User: Which surface of the DUF503 domain-containing protein does this 85-residue minibinder cover?

Target: MTAMVVTVSTWELSMPGSRSLKEKRAVLRSLKDRLGRMNVSVAESGLHDVRNRGRITVAFLAAHAAQADSILMSVDRLIAGARGAVVVDSSSERF

Starting binder: MLEKVIKAFEEYAENYAKNLSEEDAKAFEKAFKEAEEEVSKEVEGLDLKELKKKARKIKKNDLKGALKLAFIALLIALKEEEEEE

Reply: Binder helices 1 and 4 cover the target's strands, including nonpolar V6, A59, L61 and F95 and polar S41, S45, R55 and T57. All structures and binding outcomes here are computed, not measured. Each mutant is built on and compared with the reference, the best design so far.

User: Should Y12K be considered a gain-of-binding mutant?

Reply: No, it is predicted to lose binding. Binder Y12, in helix 1, lies against target N39, V40 and S41 and hydrogen-bonds to the L61 backbone. The mutant cannot be placed reliably, perhaps because lysine lacks the broad ring.

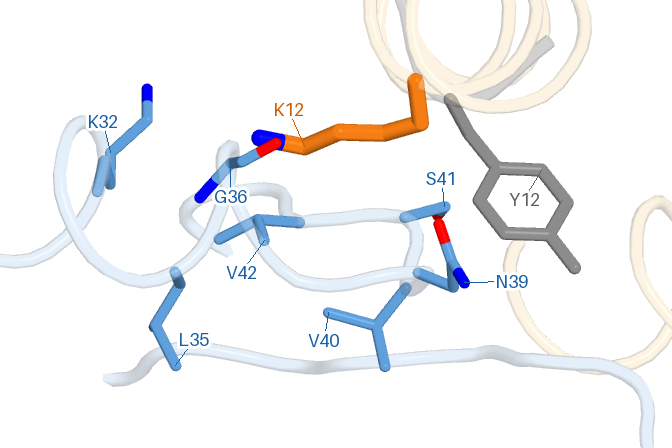
Y12K overlaid on the earlier pose near target N39, V40 and S41, with the old side chain gray, the new orange and target residues blue. Throughout, dashed lines are the polar contacts of just the one model drawn; the text counts only contacts that most of the models share.

User: Would F9H/A66Q make the binder better?

Reply: Probably not; it looks worse. Binder F9 in helix 1 touches target S41 and A59, while A66 in helix 4 touches target M4. Both become more polar and the pose turns uncertain, but neither mutation can be blamed alone.

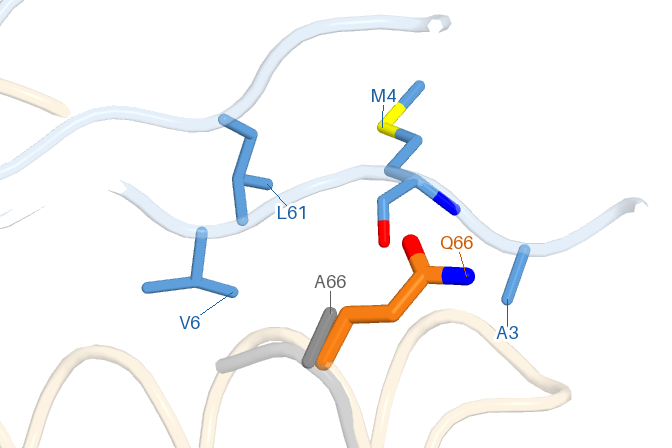
A66Q near target M4, V6 and L61.

User: Does R56K/L74F bind more tightly or more loosely?

Reply: More tightly, by prediction, and it becomes the reference. In helix 4, L74 reaches only target T57, whereas phenylalanine also covers S41, V42, A43 and A59. Binder K4 gains contact with target A43. The ring plausibly fills space over the strands, though its effect is not separated from R56K in helix 3, where neither residue steadily touches the target.

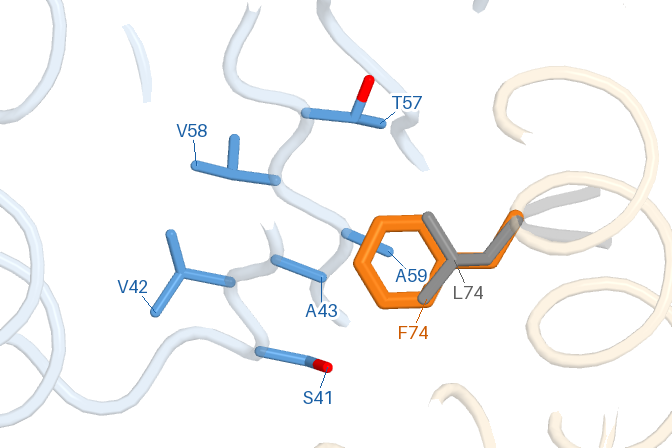
L74F near target S41, A43, T57 and A59.

User: Can K60A be regarded as beneficial?

Reply: Yes, it is predicted to help and is carried forward. This loop position keeps a hydrogen bond to the target's M4 backbone but gives up its contacts with target F95, and binder K4 leaves target A43. These losses do not explain the gain.

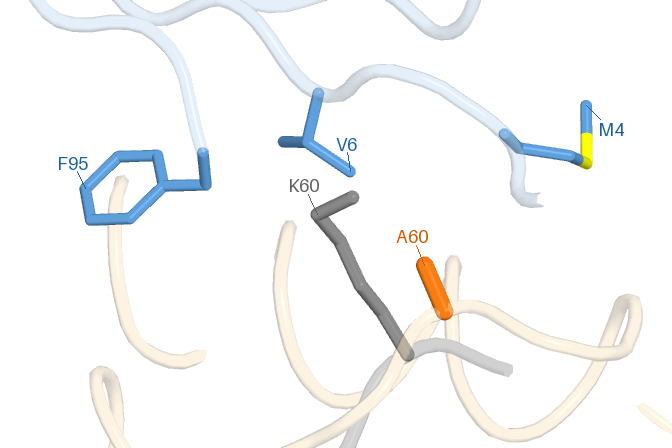
K60A near target M4 and F95.

User: Does Y16F count as a gain of binding?

Reply: No, predicted binding drops sharply. With or without its hydroxyl, this helix 1 ring only grazes target M4 and N39, and binder A73 even gains contact with target V8. The contacts leave the drop unexplained.

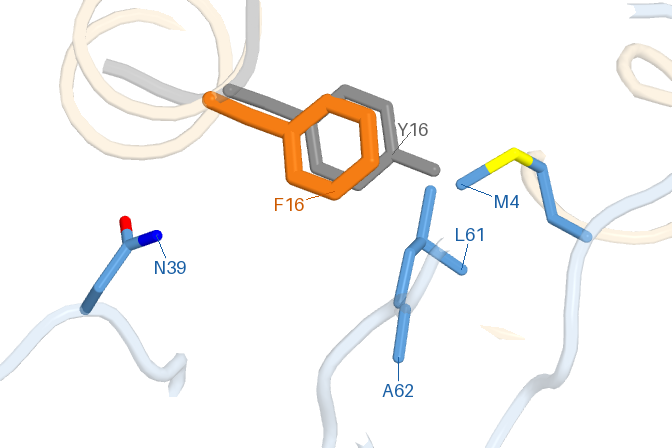
Y16F near target M4 and N39, with the old binder overlaid on the new pose.

User: Would F9M/Y12M/A73W improve the binder?

Reply: Probably not; it looks far worse, with no dependable pose. Helix 1 loses two rings that together cover target N39 to S41 and A59 to L61, while helix 4 gains bulk where A73 meets target F95. Any of the three could contribute.

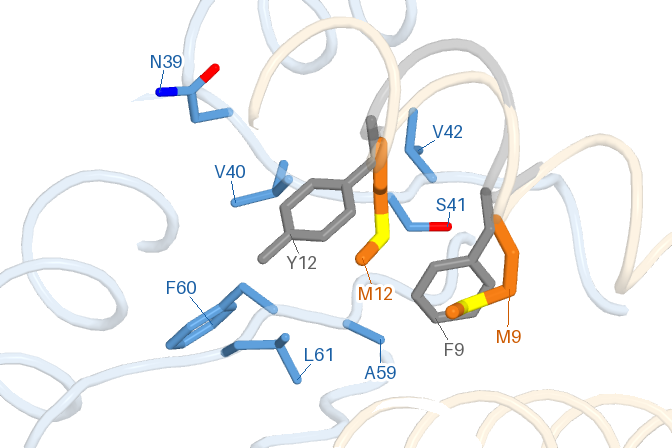
Y12M and F9M overlaid on the earlier pose near target S41, A59 and L61.

User: Is A8K tighter or looser than the reference?

Reply: Much looser, as modelled. Binder A8 in helix 1 makes a backbone hydrogen bond to target S41. So close an approach may leave no room for lysine, though the mutant's placement is too uncertain to tell.

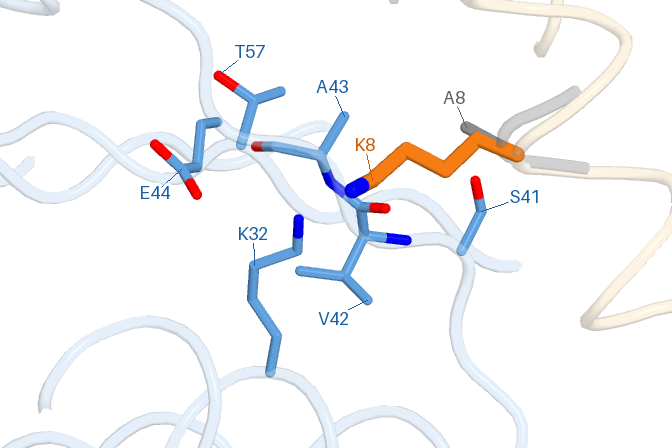
A8K overlaid on the earlier pose near target S41, V42 and A43.

User: Is A70V beneficial for engaging the target?

Reply: No, it is predicted to be strongly detrimental. In helix 4, A70 only brushes target V6 and L61. Valine rests against both, and binder A73 gains target V8, so lost contact is not the explanation. Valine's branching near the backbone may suit this helix poorly.

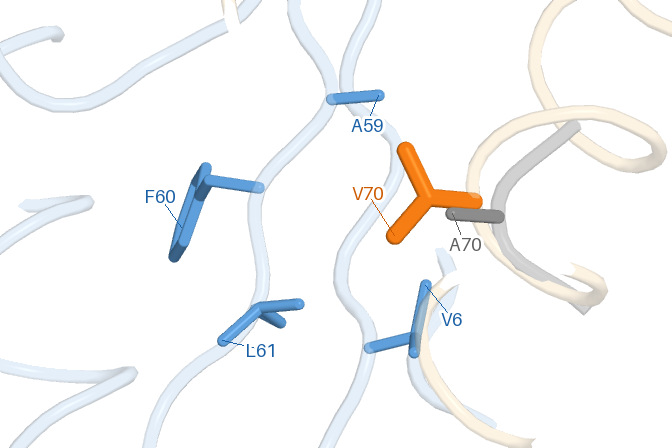
A70V near target V6 and L61.

User: Should F9A be considered a gain of binding?

Reply: No, it suffers a large predicted loss and has no reliable pose. Removing the ring that meets target S41 and A59 may leave a hollow that alanine cannot fill.

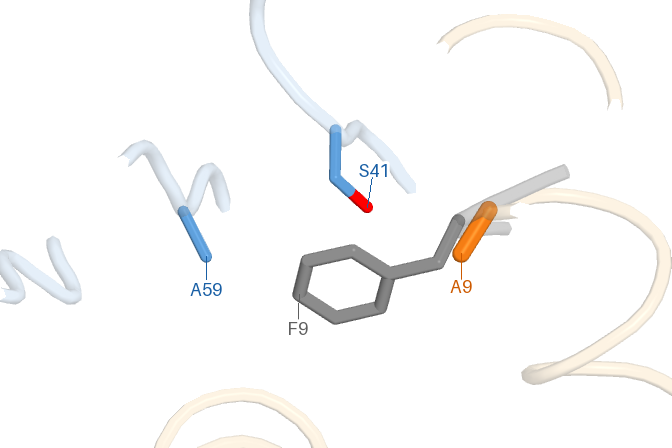
F9A overlaid on the earlier pose near target S41 and A59.

User: Would F9H/E81D/E84R make a better binder?

Reply: Probably not; it looks worse. Binder H9 hydrogen-bonds to target S41 but loses A59. In helix 4, D81 keeps the salt bridge to target R55, whereas R84 replaces another with a like charge. Repulsion or lost nonpolar contact may outweigh new contacts from binder K4 and A73 to target A43 and V8.

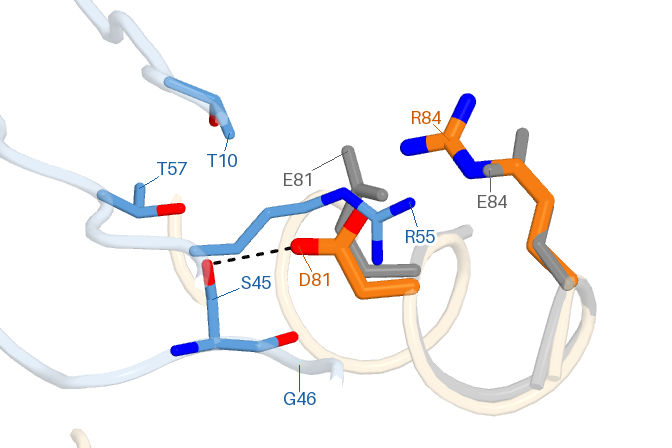
E81D and E84R near target S45 and R55.

User: Does A17V/E81Q/E85Q tighten or loosen binding?

Reply: It is predicted to tighten it, and becomes the reference. Binder Q81 stays against target S45 and R55, trading the salt bridge for a hydrogen bond. Terminal Q85 keeps target G46 but loses a hydrogen bond to the L47 backbone. Position 17 in helix 1 has no steady target contact either way, and binder A70 settles onto target V6. No single cause stands out.

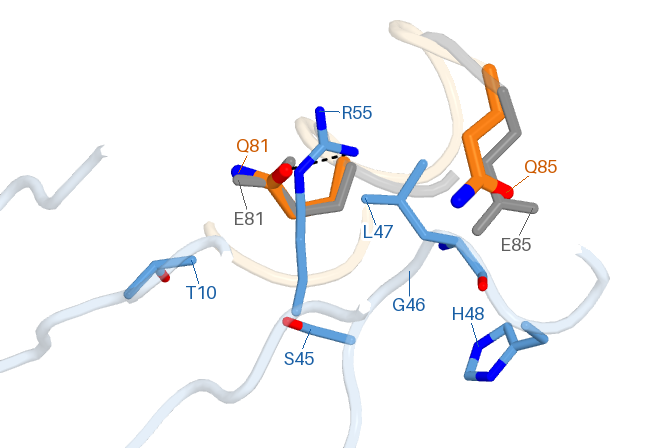
E81Q and E85Q near target S45, G46 and R55.

User: Can F9M alone be regarded as beneficial?

Reply: Yes, by prediction, and it is kept. The ring's packing against target S41 and A59 gives way to a backbone hydrogen bond to S41. Binder K4 and F74 pick up target A43 and V42, while binder Y12 and A60 lose packing against target L61 and M4. Flexible methionine may let the interface resettle while retaining nonpolar bulk that alanine lacks.

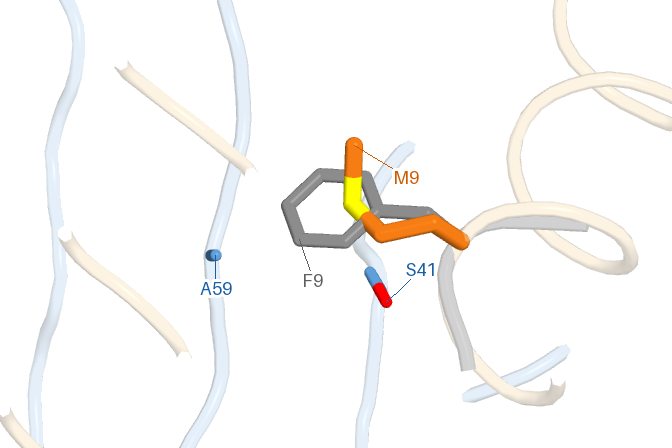
F9M near target S41 and A59.

User: Is A60K/A70M a gain-of-binding mutant?

Reply: No, predicted binding is about the same, so the reference stays. Binder K60 restores a hydrogen bond to the target's F95 backbone, and M70 extends from target V6 to A59, F60 and L61. Since removing this lysine helps in an earlier mutant, the two effects may cancel.

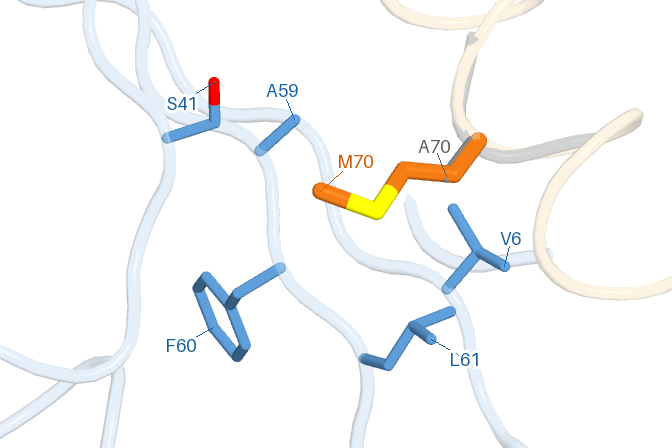
A70M near target V6, A59, F60 and L61.

User: Would N15H make the binder better?

Reply: Probably not; it looks unchanged. This helix 1 position shifts its hydrogen bond from the backbone of target G36 to that of R37, which it also leans against, apparently an even trade.

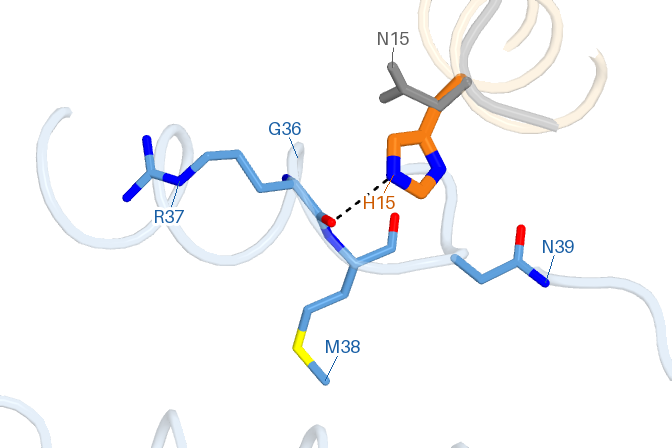
N15H near target G36 and R37.

User: Does N61L bind more tightly or more loosely?

Reply: Neither; it is expected to bind about as well. The binder's loop asparagine skims target M1 and A3. Leucine sits more firmly on A3, but binder A70 loses target V6.

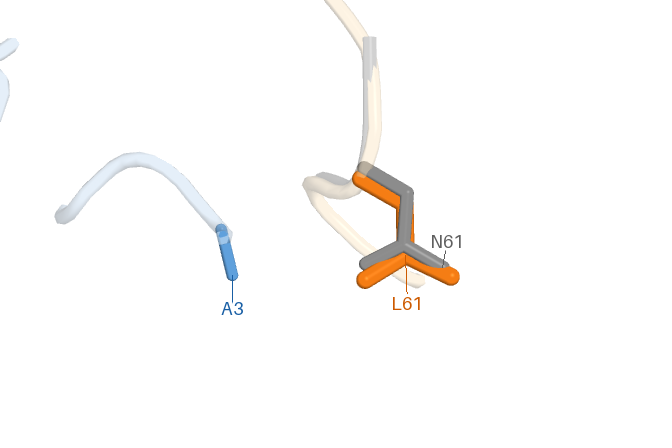
N61L near target A3.

User: Is A70M/E84N beneficial for engagement?

Reply: Yes, it is predicted to be, and it becomes the reference. Binder M70 again spreads from target V6 to A59, F60 and L61, while N84 gives up the salt bridge to target R55. Binder N15 gains a hydrogen bond to the target's M38 backbone, binder A55 meets target F95, and binder Y12 loses target F60. Unbranched methionine may fit where valine does not, but neither mutation is tested alone.

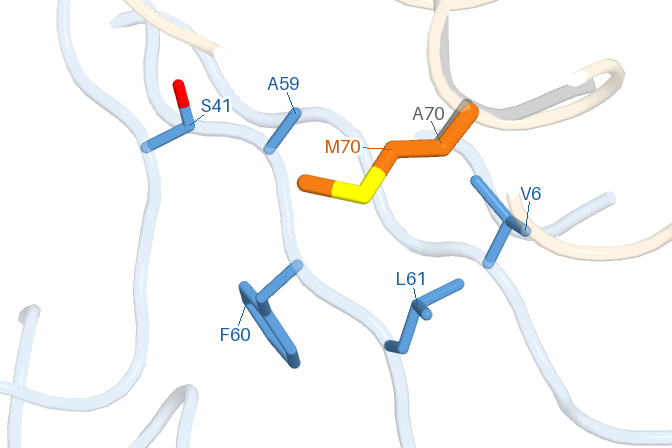
A70M beside target V6 and A59 to L61.

User: Which design is best overall?

Reply: F9M/A17V/R56K/K60A/A70M/L74F/E81Q/E84N/E85Q is predicted to be far better than the start, with a confidently modelled interface.

Final binder: MLEKVIKAMEEYAENYVKNLSEEDAKAFEKAFKEAEEEVSKEVEGLDLKELKKKAKKIKANDLKGALKLMFIAFLIALKEQEENQ

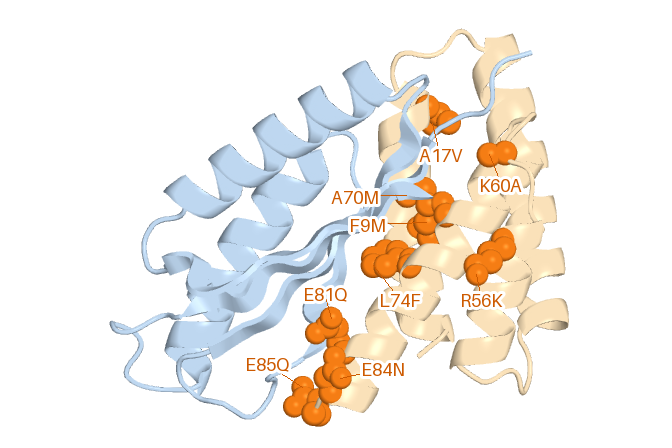
The final complex, with the target pale blue, the binder pale orange and mutated side chains as orange spheres.

User: What does this target want from a binder?

Reply: The predictions favor broad, largely nonpolar coverage of its strands. Binder F74 lays a ring over target S41 to A43, T57 and A59, while long, flexible M70 spans target V6 to L61, flanked by binder A66, L67, L69 and A73. Helix 1 does best with small A8 near target S41, methionine at 9, and tyrosines at 12 and 16. Alanine suffices for the backbone hydrogen bond at binder position 60, and neutral Q81 can partner target R55 without a salt bridge.

The predictions disfavor lysine at binder positions 8 and 12, alanine at 9, phenylalanine at 16 and valine at 70. Histidine at 9 and a positive charge beside target R55 also look unfavorable, though that evidence comes only from combined mutations.